# Shaping a nanobody against a Dokdonia STAS/SEC14 domain protein

The target is a STAS/SEC14 domain-containing protein from an unclassified Dokdonia, possibly just one domain of it.

Target sequence: MIIELNIADDTLGFVYENKIAQDGVNQVKAAIEKKLESHDKINIYLEDDDVDEIEIRAFIDHTFFDISYAKRINRLVIVSNRSWIRRVVRLKDLLMTSDVKAYSSKKRVDALCWVMKK

Starting nanobody: DVQLVESGGGLVQPGGSLRLSCAYSGSSSFIYRVDWYRQAPGKERELVAGIPLIGISGADSTNYADSVKGRFTISRDSAKNTVYLQMNSLKPEDTAVYYCNADAIYGGGPLSYWGQGTQVTVSS

Predicted starting complex, target first:
Amino acid sequence: MIIELNIADDTLGFVYENKIAQDGVNQVKAAIEKKLESHDKINIYLEDDDVDEIEIRAFIDHTFFDISYAKRINRLVIVSNRSWIRRVVRLKDLLMTSDVKAYSSKKRVDALCWVMKK
Amino acid sequence: DVQLVESGGGLVQPGGSLRLSCAYSGSSSFIYRVDWYRQAPGKERELVAGIPLIGISGADSTNYADSVKGRFTISRDSAKNTVYLQMNSLKPEDTAVYYCNADAIYGGGPLSYWGQGTQVTVSS
Repeated sequence: MIIELNIADDTLGFVYENKIAQDGVNQVKAAIEKKLESHDKINIYLEDDDVDEIEIRAFIDHTFFDISYAKRINRLVIVSNRSWIRRVVRLKDLLMTSDVKAYSSKKRVDALCWVMKK
Repeated sequence: DVQLVESGGGLVQPGGSLRLSCAYSGSSSFIYRVDWYRQAPGKERELVAGIPLIGISGADSTNYADSVKGRFTISRDSAKNTVYLQMNSLKPEDTAVYYCNADAIYGGGPLSYWGQGTQVTVSS
């Protein structure tokens, strides 16, 4: 299940709950594409809220989507308690022209502050 | 730019129940936590209960003052932008002005906002 957060006009937030699956990834992709119709660049907050299951193909699809849109993303922050997800984020940072950071859920407020900075 | 409106206060007999509401709104701030405080006459404002507005870890980050555990329940309805405080088994000692407080991010930094409060009176 995906929860959309109304963070700011130029900042989309998404929280994956229970499962990271293709239907949730498709909703995130559609929301990002929609926002980019009215904005040149956006910021993105993504959270894995201790999901029980991750469909690996869906996760890969989301990762490639983010990389393919790197020039339209200013800041991307990922919040997850899974260290392997945070390591994937470090690889995304090397491959993207965007600023990319990862935080644990204990640092959620720091992640929000970073992604919303001027 | 954040507005907090408390409602649901009133006069109730000991053992009775009330449900307080905190409706929150704002256009430039992202609210991530709401707390209820109370202040009895001549006393300092004290935390009653708090709930995060993001993530399912809200159960782990929801907290209550010891004096209200088991009697009060905090909950949220994000579709209505409202946090509730269900107060059961009310005692005269619960008489106070109840305030909601929101922690938010504005301009990349944390800010905190207060409502004007709602009176709760527990008396026979």

The site includes a helical face (target Arg108, Val109, Leu112, Cys113, Met116), strand residues such as Leu5 and Ile7, and an acidic loop (Asp49, Asp50, Asp52). Numbering is sequential along each chain, not by antibody convention. Every change is made to the binder, and the starting nanobody is the first running best. Structures and outcomes alike come from computed predictions, not measurements.

## Glycine 55 to arginine

Problem: Gly55, in CDR2, grazes target Glu47, Asp49 and Arg108. Where should the arginine variant rank against the running best?

Solution: Far below it in predicted binding, with no reliable pose. Despite the nearby acids, a long side chain may not fit.

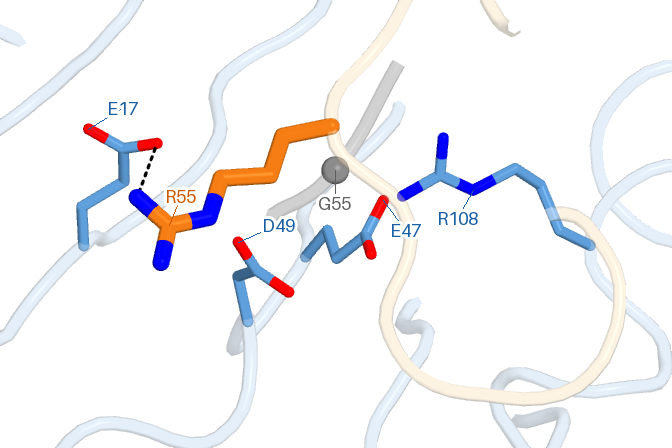
Glycine 55 to arginine near target Glu47, Asp49 and Arg108, with the old side chain gray, the new orange and target residues blue. Each close-up shows one of several predicted models, with close polar atoms joined by dashes; some don't hold up in repeat predictions, and the text doesn't count them.

## Glycine 107 to alanine

Problem: Gly107, in CDR3, brushes target Met116. Does alanine make the binder stickier?

Solution: No, about equally sticky in the prediction. Alanine also only brushes Met116, so its methyl apparently adds little. Glycine stays.

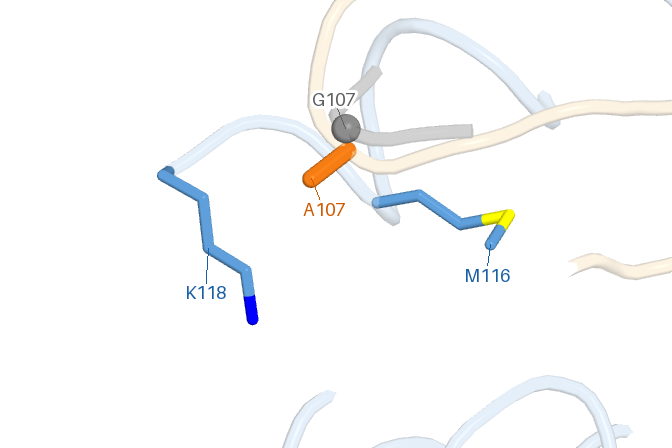
Glycine 107 to alanine near target Met116 and Lys118.

## Phenylalanine 30 to methionine, isoleucine 56 to leucine

Problem: Phe30, in CDR1, rests against target Leu5, Asn6, Ile7, Leu112 and Met116. Ile56's backbone hydrogen-bonds to target Asp49. If both change, which way does binding move?

Solution: Downward, the prediction says, and the pose becomes uncertain. Flexible methionine may replace the ring poorly, but neither change is isolated.

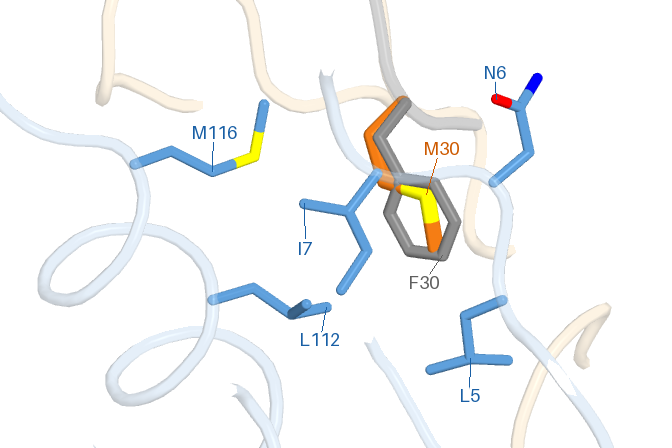
Phenylalanine 30 to methionine among target Leu5, Ile7, Leu112 and Met116.

## Phenylalanine 30 to aspartate

Problem: Phe30 spans the target's strand and helix, from Leu5 to Met116. Does the aspartate variant retain less affinity?

Solution: Yes, far less predicted affinity, and no dependable pose. Placing a charge in this greasy patch is probably costly.

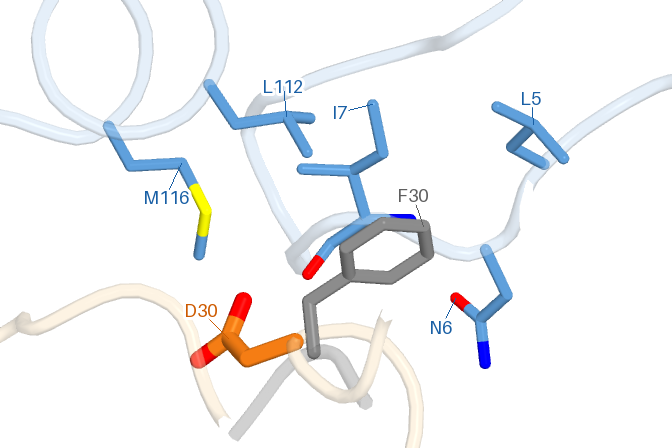
Phenylalanine 30 to aspartate, overlaid on the earlier pose, among target Leu5, Ile7, Leu112 and Met116.

## Isoleucine 56 to tyrosine

Problem: Ile56 holds target Asp49 through its backbone. Would tyrosine bind less well?

Solution: No, about as well, as modelled. The bond survives, plausibly because it needs no particular side chain. Binder Tyr32 gains target Leu112, and binder Ser57 engages Asp49 and Asp50, without net benefit. Isoleucine stays.

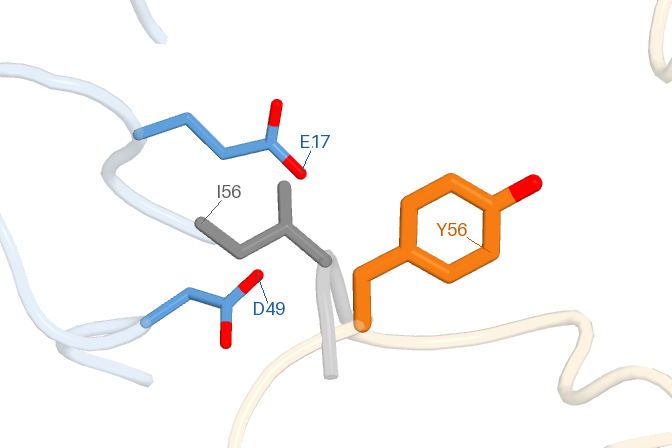
Isoleucine 56 to tyrosine near target Glu17 and Asp49.

## Tyrosine 32 to isoleucine, glycine 107 to aspartate

Problem: Tyr32, in CDR1, leans on target Val109, and Gly107 skims target Met116. How should this design rank?

Solution: Far below the running best, with no credible predicted pose. The lost ring, the added charge or both could be responsible.

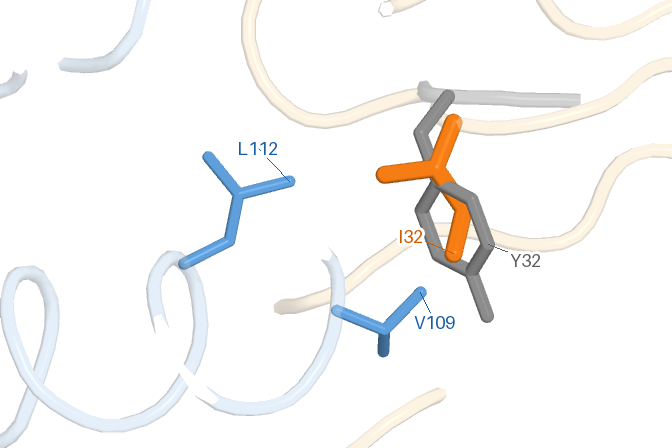
Tyrosine 32 to isoleucine, overlaid on the earlier pose, near target Val109 and Leu112.

## Tyrosine 32 to glutamate, isoleucine 56 to tyrosine

Problem: Tyr32 covers target Val109, and Ile56 bonds to target Asp49. Is this design stickier?

Solution: No, it is predicted to be far less sticky, with no settled pose. Tyr56 alone is neutral, which points to glutamate, a poor partner for a nonpolar surface.

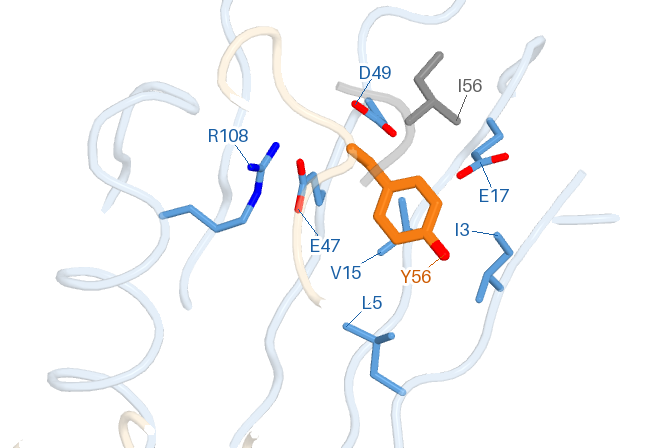
Isoleucine 56 to tyrosine, overlaid on the earlier pose, near target Glu47, Asp49 and Arg108.

## Tyrosine 32 to lysine, glycine 55 to phenylalanine

Problem: Tyr32 meets target Val109, while Gly55 lies by target Glu47, Asp49 and Arg108. Which way do these changes move binding?

Solution: Steeply downward in the prediction, leaving the pose unresolved. Charge at 32 and bulk at 55 may each contribute.

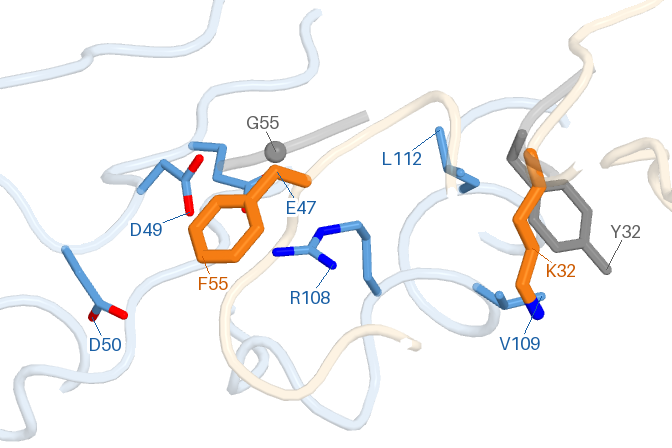
Tyrosine 32 to lysine and glycine 55 to phenylalanine, overlaid on the earlier pose, near target Asp49, Arg108 and Val109.

## Serine 57 to lysine

Problem: Ser57, in CDR2, grazes target Asp49 and Arg108. Does the lysine variant retain less affinity?

Solution: No, it is predicted to hold more and becomes the running best. Lys57 lies along target Asp49 and Asp50, hydrogen-bonds to Asp49 through its own backbone and to the backbone of Asp50, and forms a salt bridge with Asp52. Its reach and positive charge seem suited to this acidic loop.

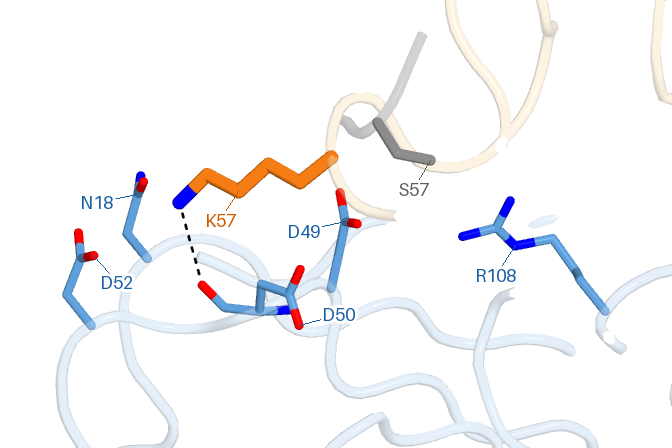
Serine 57 to lysine beside target Asp49, Asp50 and Asp52.

## Glycine 55 to phenylalanine

Problem: Gly55 lightly touches target Asp49 and Arg108. Would phenylalanine alone bind less well?

Solution: Yes, less well, as computed. The ring only skims Asp49, while binder Ile54 loses Arg108 and binder Ile56 loses its bond to Asp49. Bulk probably displaces the loop.

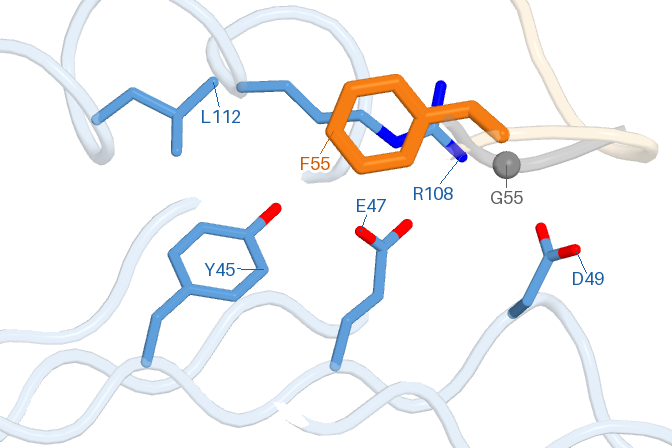
Glycine 55 to phenylalanine near target Glu47, Asp49 and Arg108.

## Glycine 107 to glutamine

Problem: Gly107 now has no consistent target contact. Where should glutamine rank?

Solution: Above the running best in predicted binding, so it is kept. Gln107 rests on target Lys118, and binder Gly108 gains a backbone-to-backbone hydrogen bond with target Met116. Glutamine may supply reach that alanine lacks.

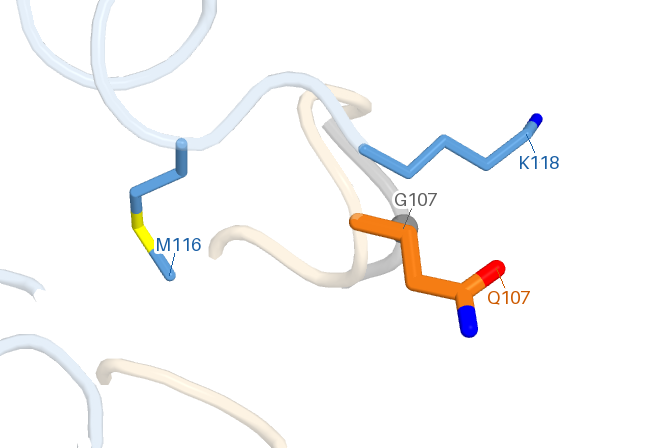
Glycine 107 to glutamine near target Met116 and Lys118.

## Isoleucine 105 to valine

Problem: Ile105, in CDR3, nestles against target Leu112, Cys113 and Met116. Is valine stickier?

Solution: No, about equally sticky in the model. Valine keeps those contacts, so the extra carbon appears dispensable. Isoleucine stays.

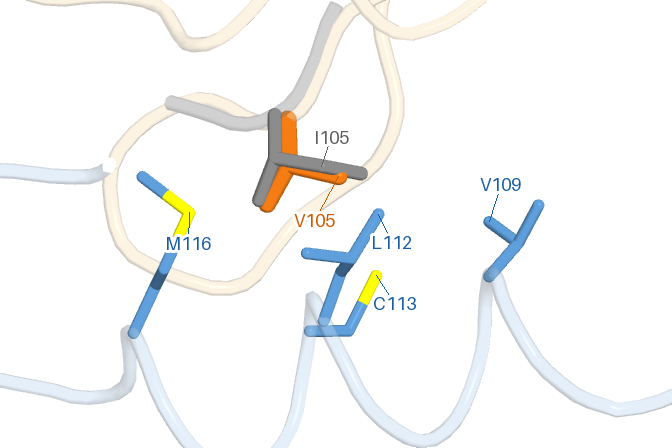
Isoleucine 105 to valine against target Leu112, Cys113 and Met116.

## Glycine 109 to leucine

Problem: Binder Gly109, in CDR3, brushes target Cys113. With leucine, which way does binding move?

Solution: Upward, the prediction says, giving a new running best. Leu109 makes no lasting target contact, so the contacts do not explain the gain.

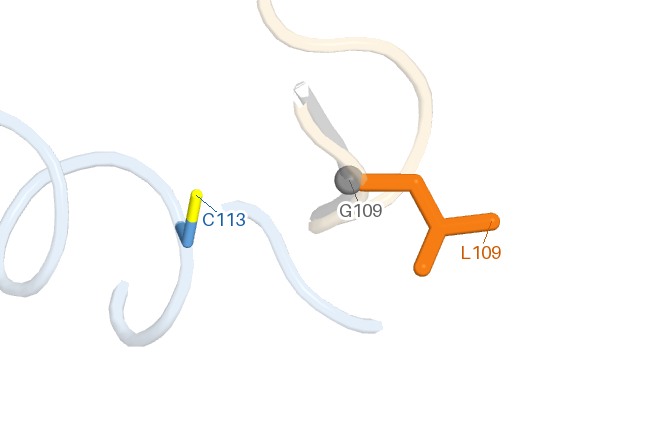
Glycine 109 to leucine near target Cys113.

## Tyrosine 32 to proline

Problem: Tyr32 now covers target Val109 and Leu112. Does the proline variant retain less affinity?

Solution: Yes, less predicted affinity. Proline keeps only Leu112 and probably covers too little helix. Salt bridges from binder Lys57 to target Asp52 and binder Asp60 to target Arg108 do not compensate.

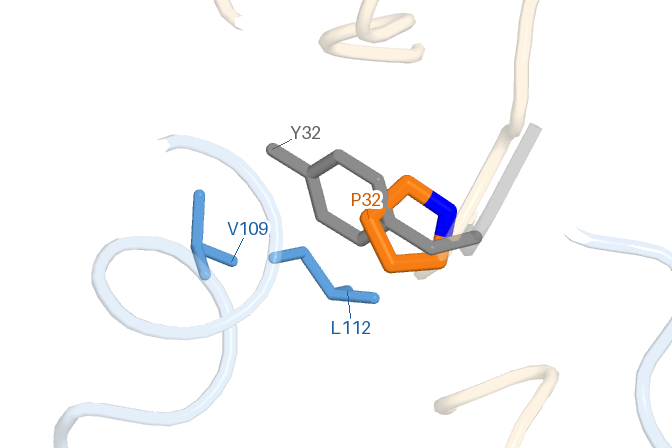
Tyrosine 32 to proline near target Val109 and Leu112.

## Glycine 58 to serine, isoleucine 105 to valine

Problem: Gly58, in CDR2, skims target Asp50, Asn81 and Ser105. Ile105 sits on target Leu112, Cys113 and Met116. Would this design bind less well?

Solution: No, it is predicted to bind better, and both changes are kept. Ser58 hydrogen-bonds to target Asp49 through backbone and side chain, bonds to Arg108 and rests on Asp50. Val105 keeps isoleucine's contacts. Binder Lys57 firms up its salt bridge with Asp52, while binder Ala59 leaves target Lys106. Since valine alone is neutral, serine likely supplies the gain.

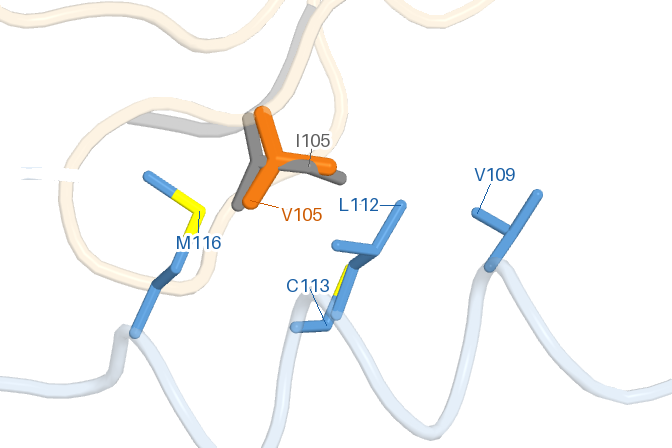
Isoleucine 105 to valine beside target Leu112, Cys113 and Met116.

## Glycine 55 to leucine

Problem: Gly55 sits lightly against target Glu47, Asp49 and Arg108. Where should leucine rank?

Solution: Below the running best in predicted binding. Leu55 instead grazes target Ile3 and Glu17. Binder Ile56 trades its Asp49 bond for packing against Val15 and Asp49, and Phe30 gains Asn6, but Tyr32 loses Leu112 and Ile54 loses Arg108. Again, bulk seems to shift the binder.

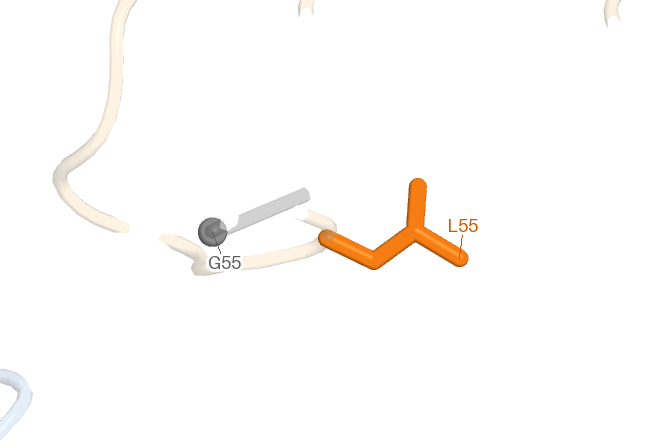
Glycine 55 to leucine, with the old binder overlaid on the new pose and no target residue close enough to draw.

## Tyrosine 32 to tryptophan

Problem: Tyr32 lies across target Val109 and Leu112. Is tryptophan stickier?

Solution: No, about equally sticky, as modelled. It covers the same residues, suggesting that either aromatic serves. Tyrosine stays.

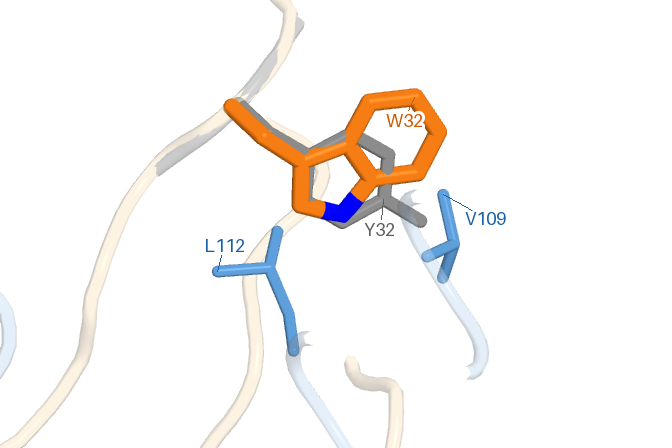
Tyrosine 32 to tryptophan against target Val109 and Leu112.

## Lysine 57 to phenylalanine

Problem: Lys57 engages target Asp49, Asp50 and Asp52. With phenylalanine, which way does binding move?

Solution: Sharply downward in the prediction. Phe57 merely brushes target Arg108, and binder Ser58 loses its bonds to Asp49 and Arg108. An uncharged ring apparently cannot anchor this polar network.

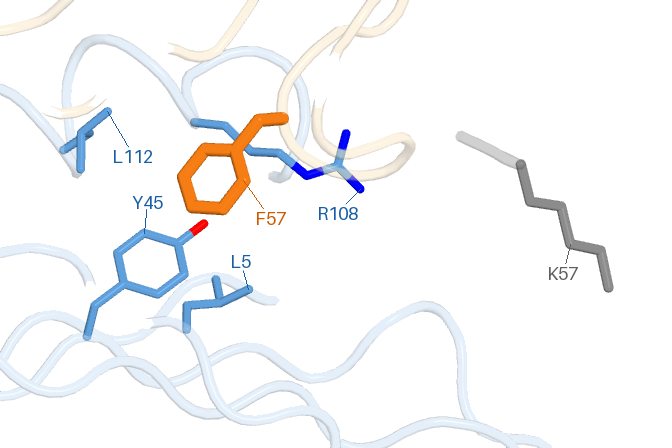
Lysine 57 to phenylalanine, with the old binder overlaid on the new pose, near target Leu5, Tyr45, Arg108 and Leu112.

## What this target wants

The best design carries Lys57, Ser58, Val105, Gln107 and Leu109. Its predicted binding is far better than the start's, with a confidently modelled interface.

Final sequence: DVQLVESGGGLVQPGGSLRLSCAYSGSSSFIYRVDWYRQAPGKERELVAGIPLIGIKSADSTNYADSVKGRFTISRDSAKNTVYLQMNSLKPEDTAVYYCNADAVYQGLPLSYWGQGTQVTVSS

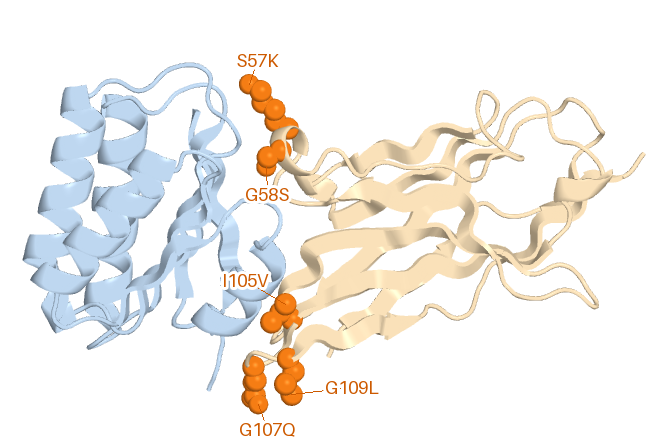
The final complex, target pale blue and binder pale orange, with changed side chains as orange spheres.

On the nonpolar surface, the predictions favor binder Phe30 against target Leu5, Ile7, Leu112 and Met116, tyrosine or tryptophan at 32, and isoleucine or valine at 105. Binder Ile54 adds packing against target Leu5 and Arg108.

At the acidic loop, they favor a long cation at binder position 57 and a small hydrogen-bonding residue at 58. Position 56 works through its backbone and tolerates tyrosine.

In CDR3, they favor Gln107 and Leu109, though neither holds a firm target contact in the final model. Binder Gly108 bonds to the backbone of target Met116, and binder Pro110 rests on target Cys113.

The predictions disfavor replacing Gly55 with anything bulky, putting aspartate at 30, putting proline or probably a charge at 32, and exchanging Lys57 for a nonpolar ring.